User: The target is the protein component of bacterial ribonuclease P.

Target sequence: MQSRHRLTGSKRFSQIHVEGSSAANRLLVIRYLANGSDCSRFGFLVSKRIGNAVVRNRVKRRLREAVRLNPVKEGWDALFIARRGAETAGFQELKDATDNLLRRADLVDTRPQPTGPGQTVDQPASRDSTDVPTDGFA

Starting nanobody: QWQLVESGGGLVQAGGSLRLSCTASGFISGIYVMGWYRQTAGNEREWVAFIFDDGRSGYADSVKGRFTISRDNAKNTVYLQMNSLKPEDTAVYYCAAFNTRTLSMSWGQGTPVTVSS

Predicted starting complex, target first:
């Protein structure tokens, strides 16, 4: 995950918690807020209640990969918070939970991708801006 | 419902110290992070510090090196040790917590701090 997609900074963390919007499912909470830039940033919170450092780092790594696999809209800061159960979930369960929250937060870029020569699809003028999210929040 | 109860504010001379406390009371579940904010008249509430349940913490640049946040998870209490106080630290200090059950910030009532020169 490239560093430009990592949510960093204690001030921004607090602003997301005060001003942001939320959605939740059984495994995860997302808190998100527009950032006014051309780049989205992601952070992952896993409480000590979830497990020891090895378990927590594994959950964070899997969530980071799950978000990376999505075509995420740029211009958003998002914080994923793991709930109890995330430590025992398989990767596909975590990915499904991540995908669910990204869709409900309207953070998935659903624009049609440009097609090869000989096909034309009407679409808004925009660039594909999706990139892999990063670990965040020290 | 649970609530945040603050204490420790007051009047202090510049260069002095105060210790704020905030306890989450009532039935409590889902609190990962607690922190402190402050507000002066005519301004937006300003973030001061936060602390996670694992002890990781962060501070606004204006208070780094002077303020220390700490947490007693057994008591669901957060503390803000404020040293080397300056008149610009004068504000109402609010305790805050993010509750993952309600998906919302919860706020204390605020405790006034006045630093006189």
């Amino acid at each position: 995950m490239q560093s430009r997609h990592r949510l960093t900074g204690s001030k921004r963390f607090s602003q997301i918690h005060v001003e942001g919007s939320s959605a939740a499912n059984r495994l995860l909470v997302i808190r998100y807020l527009a950032n006014g830039s051309d780049c989205s940033r992601f952070g992952f919170l896993v409480s000590k209640r979830i497990g020891n450092a090895v378990v927590r780092n594994r959950v964070k790594r899997r969530l980071r990969e799950a978000v990376r696999l999505n075509p995420v809209k740029e211009g958003w800061d998002a914080l994923f918070i793991a709930r109890r159960g995330a430590e025992t979930a398989g990767f596909q369960e975590l990915k499904d939970a991540t995908d669910n929250l990204l869709r409900r937060a309207d953070l998935v870029d659903t624009r049609p991708q440009p097609t090869g020569p000989g096909q034309t699809v009407d679409q808004p003028a925009s660039r594909d801006s999706t990139d892999v999210p990063t670990d965040g929040f020290a | 419902q649970w609530q945040l109860v603050e204490s420790g504010g007051g009047l202090v001379q510049a260069g002095g110290s105060l210790r704020l406390s905030c306890t989450a009371s009532g039935f409590i579940s889902g609190i990962y992070v607690m922190g402190w904010y402050r507000q002066t008249a005519g301004n937006e509430r300003e973030w001061v510090a936060f602390i996670f349940d694992d002890g990781r913490s962060g501070y606004a640049d204006s208070v780094k090196g002077r303020f220390t946040i700490s947490r007693d998870n057994a008591k669901n209490t957060v503390y803000l040790q404020m040293n080397s106080l300056k008149p610009e630290d004068t504000a109402v200090y609010y305790c805050a917590a993010f509750n993952t059950r309600t998906l919302s910030m919860s706020w204390g009532q605020g405790t006034p701090v006045t630093v006189s020169s």

All structures and outcomes here are predicted by computation, with no experimental test.

Numbering sequentially along each chain, what do the binder substitutions p.Asp53Gln and p.Phe98Leu do together?

Reply: Predicted affinity falls sharply. In the parent, CDR2's Asp53 hydrogen-bonds to target Ser47, and CDR3's Phe98 lies against target His17, Arg31 and Ile81. The variant cannot be placed reliably, so its contacts are unknown, and neither substitution can be singled out.

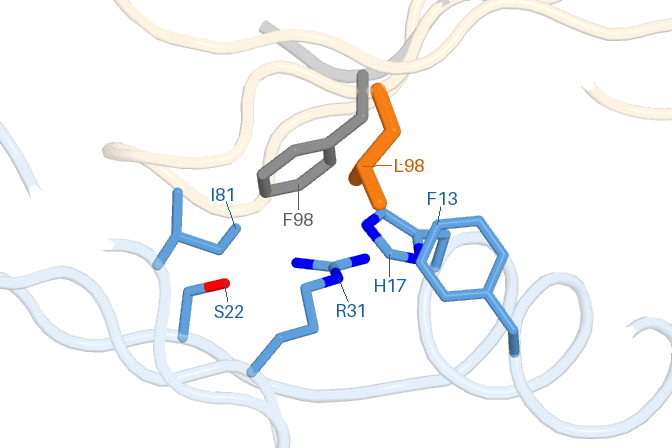
Substitution p.Phe98Leu overlaid on the parent's pose, with the old side chain gray, the new orange, and target residues including His17, Arg31 and Ile81 blue. Throughout, dashed lines are the polar contacts of just the one model drawn; a bond that most other predictions lack is treated as absent in the text.

User: What about p.Asp53Trp with p.Gly58Glu?

Reply: The predicted effect is negative. Both add bulk to CDR2, where Asp53 meets target Ser47 and Gly58 grazes target Ser10. Crowding is possible, but there is no dependable structure to show it.

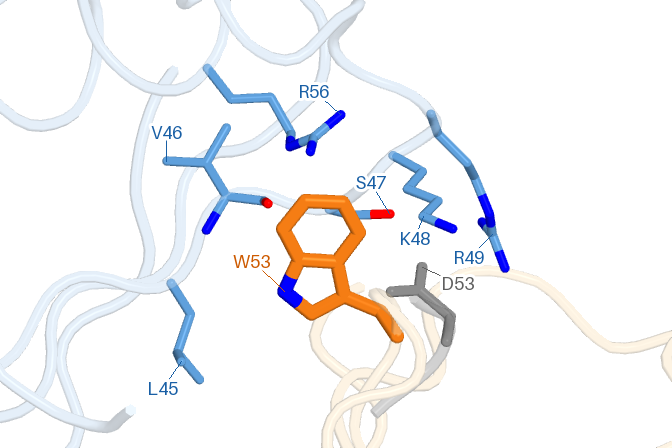
Substitution p.Asp53Trp overlaid on the parent's pose, near target Ser47 and Lys48.

User: And p.Phe50Ile with p.Asp53His?

Reply: Predicted affinity is lower. Besides changing Asp53, this removes a CDR2 ring that touches target Ser10, Phe13 and Phe137. The new contacts are uncertain.

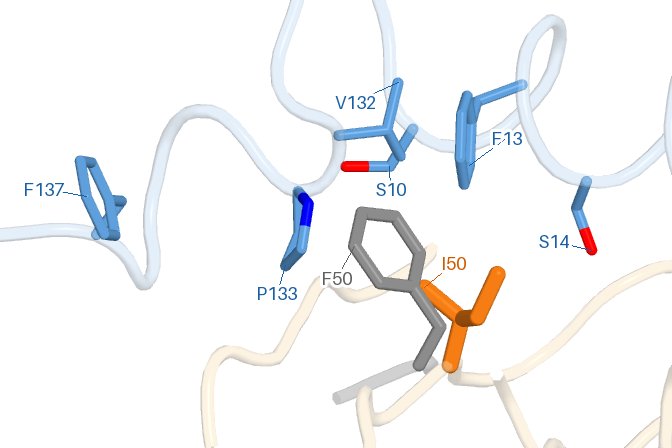
Substitution p.Phe50Ile with target Ser10, Phe13 and Phe137.

User: What does p.Asp53His do alone?

Reply: It is predicted to diminish binding. No reliable arrangement emerges, but the short, acidic aspartate probably suits target Ser47 and its basic neighbours better than a ring does.

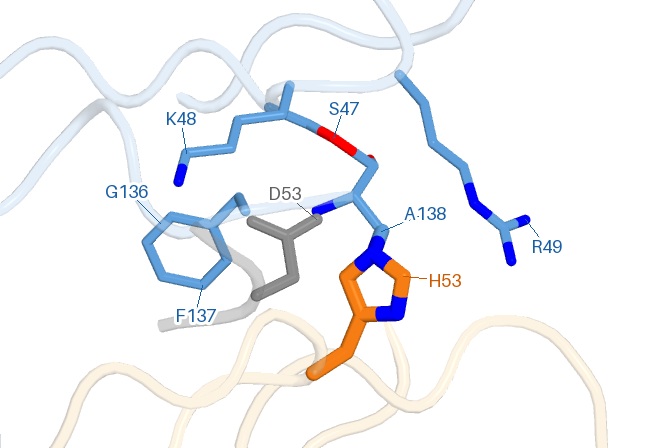
Substitution p.Asp53His near target Ser47, Lys48 and Arg49.

User: How do p.Phe50Tyr and p.Arg56Tyr fare?

Reply: The modelled interface deteriorates. The pair removes a positive charge near target Lys60, but adds a hydroxyl to the ring beside target Phe13 and Phe137. With the binder's placement uncertain, the cause is unresolved.

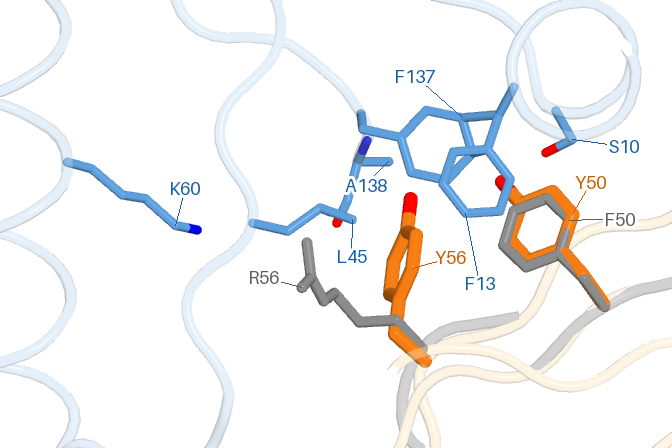
Substitutions p.Phe50Tyr and p.Arg56Tyr overlaid on the parent's pose, near target Phe13, Lys60 and Phe137.

User: What about p.Asp54Gln?

Reply: Predicted affinity rises, and this variant becomes the parent. The CDR2 residue still touches target Lys48 but loses its backbone hydrogen bond to it, while binder Tyr32 gains contact with target Leu45. These changes do not clearly explain the gain.

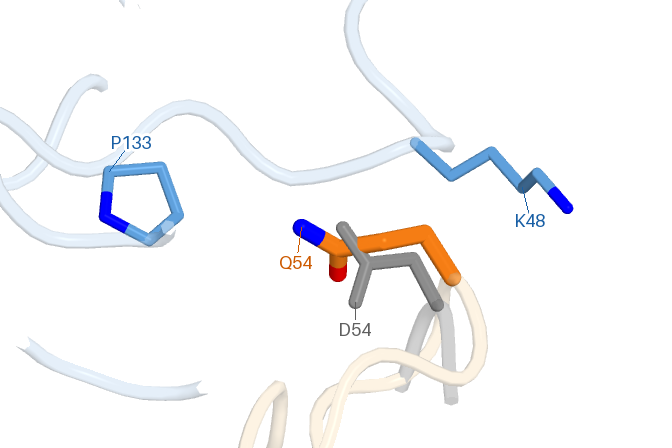
Substitution p.Asp54Gln with target Lys48 and Pro133.

User: And p.Tyr32Phe with p.Phe52Leu?

Reply: The modelled interface improves, so both carry forward. In CDR1, Phe32 gives up tyrosine's hydrogen bond to target His17, keeps target Leu45 and Ile81, and adds Ser47. In CDR2, Leu52 retains only target Phe13 from a broader patch. Elsewhere, binder Trp47 gains a hydrogen bond to target Ser14 and binder Arg56 meets target Phe137, while binder Leu103 loses its backbone bond to target Arg31. Neither substitution can take sole credit.

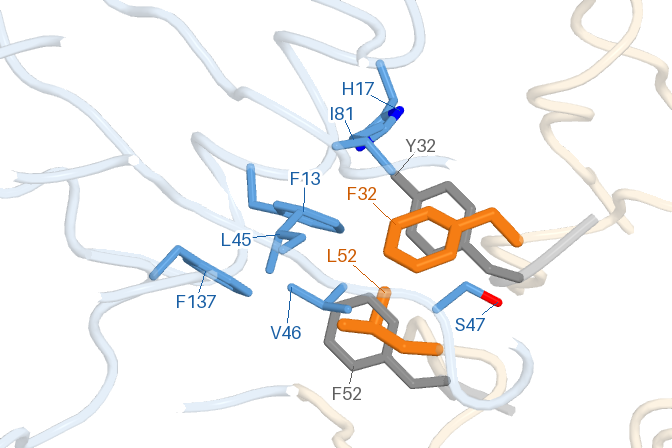
Substitutions p.Tyr32Phe and p.Phe52Leu among target Phe13, His17, Leu45 and Ile81.

User: What does p.Arg101Asp do?

Reply: It is predicted to boost binding and joins the parent. In CDR3, arginine only brushes target Arg83, whereas aspartate makes a backbone hydrogen bond to it and a salt bridge with target Arg49. A negative charge plausibly suits this basic patch better.

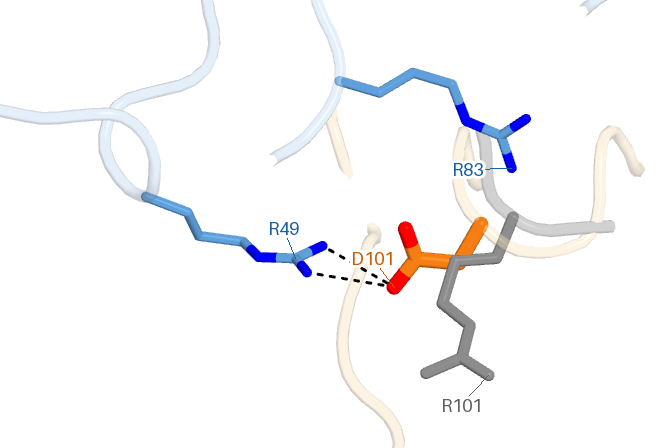
Substitution p.Arg101Asp with target Arg49 and Arg83.

User: How about p.Met105Asn?

Reply: Predicted affinity is about the same, so the parent stays. Methionine lightly touches target His17 and Val18, while asparagine hydrogen-bonds to that histidine's backbone. Gains may be offset by binder Val33 losing contact with target Phe13.

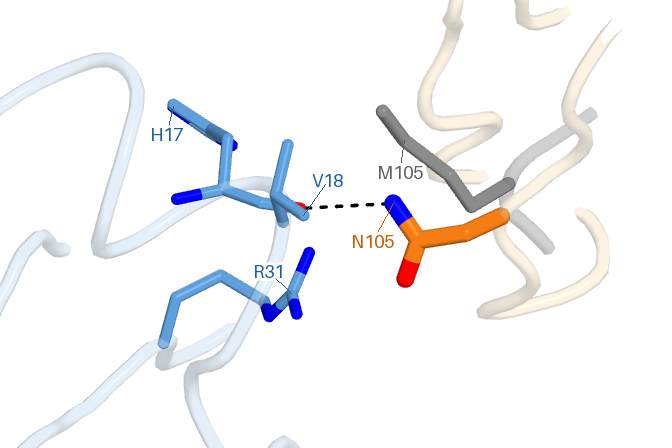
Substitution p.Met105Asn near target His17 and Val18.

User: And p.Asp101Gln?

Reply: Predicted affinity falls. Neutral glutamine loses the salt bridge to target Arg49 and the backbone bond to target Arg83, which it merely skims. This supports a preference for an acid here.

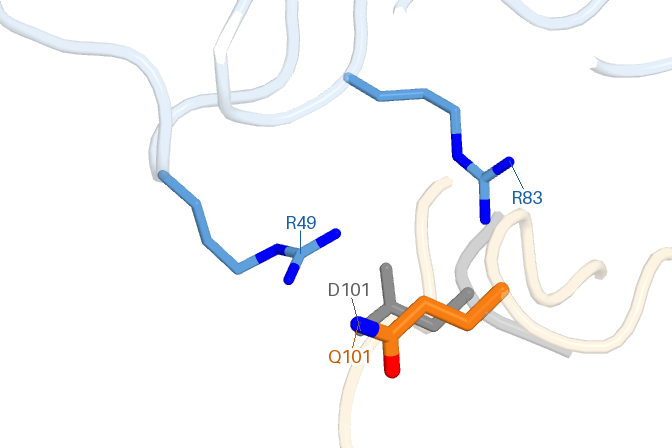
Substitution p.Asp101Gln beside target Arg49 and Arg83.

User: What happens with p.Thr100Asp?

Reply: The predicted effect is negative. This CDR3 position gains a salt bridge to target Arg49 but loses its contact with target Ile81 and its backbone bond to target Arg83. The new charge pair apparently cannot make up for them.

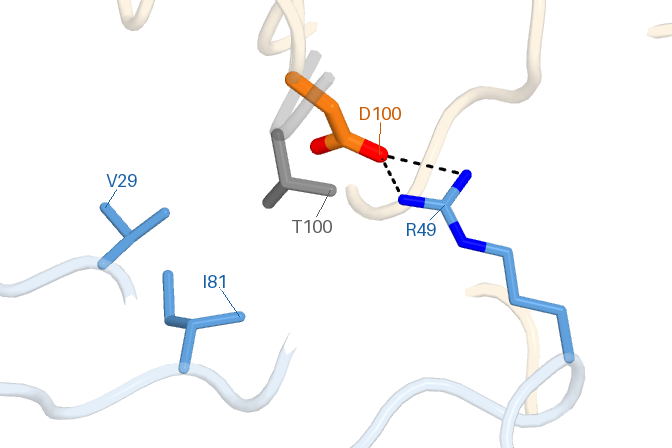
Substitution p.Thr100Asp with target Val29, Arg49 and Ile81.

User: What if p.Gly58Asn accompanies p.Thr100Asp?

Reply: Predicted affinity is far lower, and the complex cannot be modelled with confidence. The drop exceeds that for p.Thr100Asp alone, suggesting that glycine's small size or flexibility matters near target Ser10.

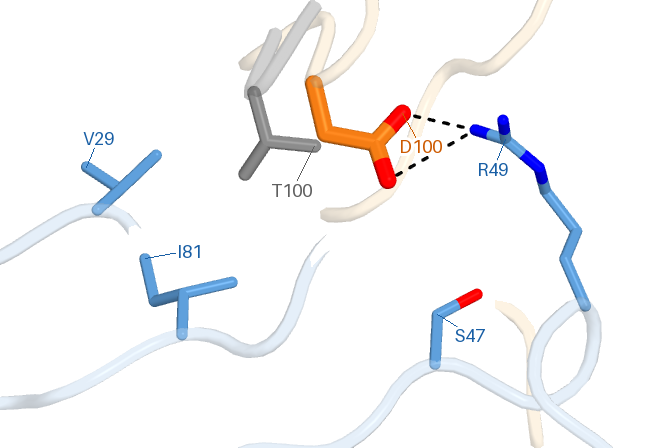
Substitution p.Thr100Asp in the paired variant, near target Ser47, Arg49 and Ile81.

User: And p.Asp53Gln by itself?

Reply: The modelled interface deteriorates markedly. Aspartate hydrogen-bonds to target Ser47 and the backbone of target Lys48. Glutamine keeps the first bond but trades the second for one to target Arg49. Binder Asp101 switches its salt bridge to target Arg83, and binder Thr100 loses its backbone bond there. The longer, neutral side chain seems to disturb the whole polar network.

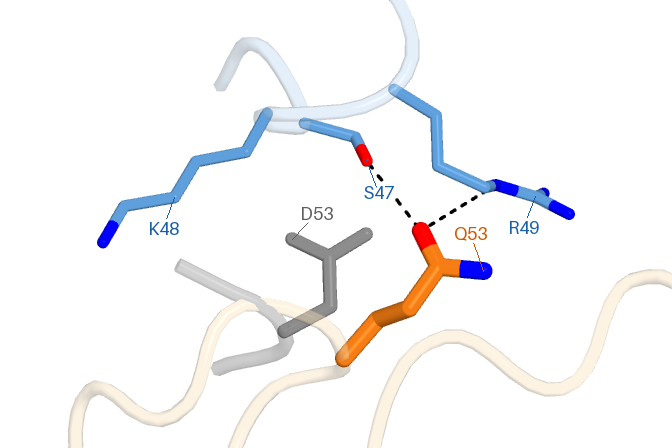
Substitution p.Asp53Gln with target Ser47, Lys48 and Arg49.

User: How does p.Phe32Ile fare?

Reply: The predicted effect is neutral, and the parent is retained. Isoleucine keeps target Leu45, Ser47 and Ile81 and adds Val46, so a ring appears dispensable. Extra packing by binder Phe98 and Leu103 may balance the lost Thr100 backbone bond and Asp101 salt bridge.

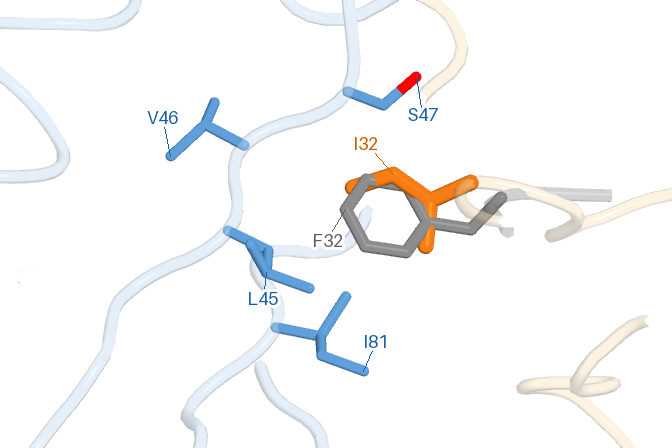
Substitution p.Phe32Ile among target Leu45, Val46, Ser47 and Ile81.

User: What about p.Phe32Tyr with p.Thr100Leu?

Reply: Predicted affinity hardly moves, and neither is kept. Binder Tyr32 trades target Ser47 for a hydrogen bond to target His17. Binder Leu100 lacks the bond to target Arg83 but keeps target Ile81 and adds Val29. These gains may also compensate for binder Asp101 losing its salt bridge.

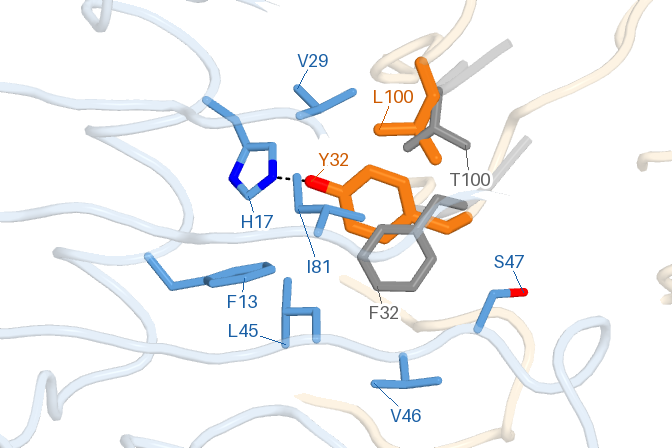
Substitutions p.Phe32Tyr and p.Thr100Leu near target His17, Val29 and Ile81.

User: And p.Phe50Arg?

Reply: Predicted affinity falls steeply. Arginine keeps target Phe137 and hydrogen-bonds to the backbone of target Gly136, but leaves target Ser10 and Phe13. Binder Val33 also loses Phe13, and binder Arg56 loses Gly136 and Phe137. A charge seems a poor replacement in this aromatic cluster.

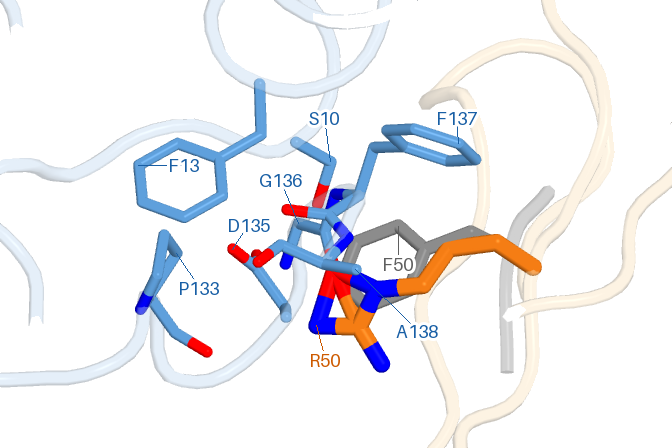
Substitution p.Phe50Arg with target Phe13, Gly136 and Phe137.

User: What does p.Phe98Gln do?

Reply: It is predicted to diminish binding greatly. Phenylalanine rests against target Arg31, whereas glutamine hydrogen-bonds to target His17, and binder Leu103 shifts from target Ala24 to Ser22. A flat ring against arginine is probably worth more than the new polar contacts.

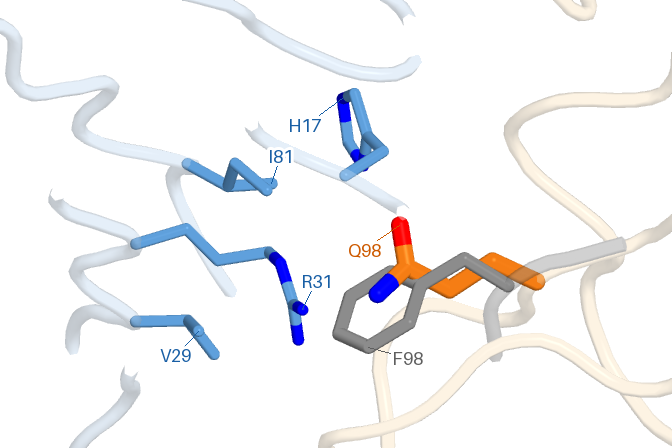
Substitution p.Phe98Gln near target His17 and Arg31.

User: Which design ranks highest overall?

Reply: The one carrying p.Tyr32Phe, p.Phe52Leu, p.Asp54Gln and p.Arg101Asp. Its interface is confidently modelled, and its predicted affinity is far higher than the starting nanobody's.

Its sequence: QWQLVESGGGLVQAGGSLRLSCTASGFISGIFVMGWYRQTAGNEREWVAFILDQGRSGYADSVKGRFTISRDNAKNTVYLQMNSLKPEDTAVYYCAAFNTDTLSMSWGQGTPVTVSS

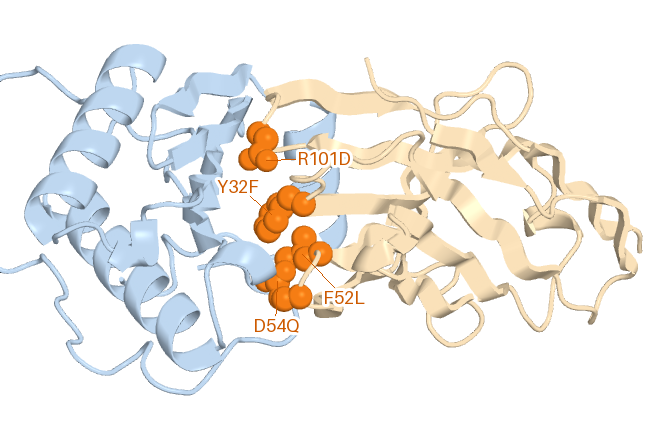
The final complex, with the target pale blue, the binder pale orange and the substituted side chains as orange spheres.

User: What does this target want from a binder?

Reply: The predictions favor phenylalanine at binder position 50, against target Phe13 and Phe137, and at 98, against target Arg31. Position 32 suits a hydrophobic side chain, aromatic or branched, over target Leu45 and Ile81, and position 100 an uncharged one that reaches Ile81. Framework Tyr37, Trp47 and Trp107 cover the target helix from Ser10 to Val18, though no variant probes them.

Along target Ser47 to Arg49, the predictions favor aspartate at binder positions 53 and 101, although some variants lose the latter's salt bridge at little cost. Acid does not help everywhere: glutamine does better at 54, and threonine at 100. They argue against enlarging Asp53, replacing Phe50 or Phe98 with polar side chains and, more tentatively, adding a side chain at Gly58.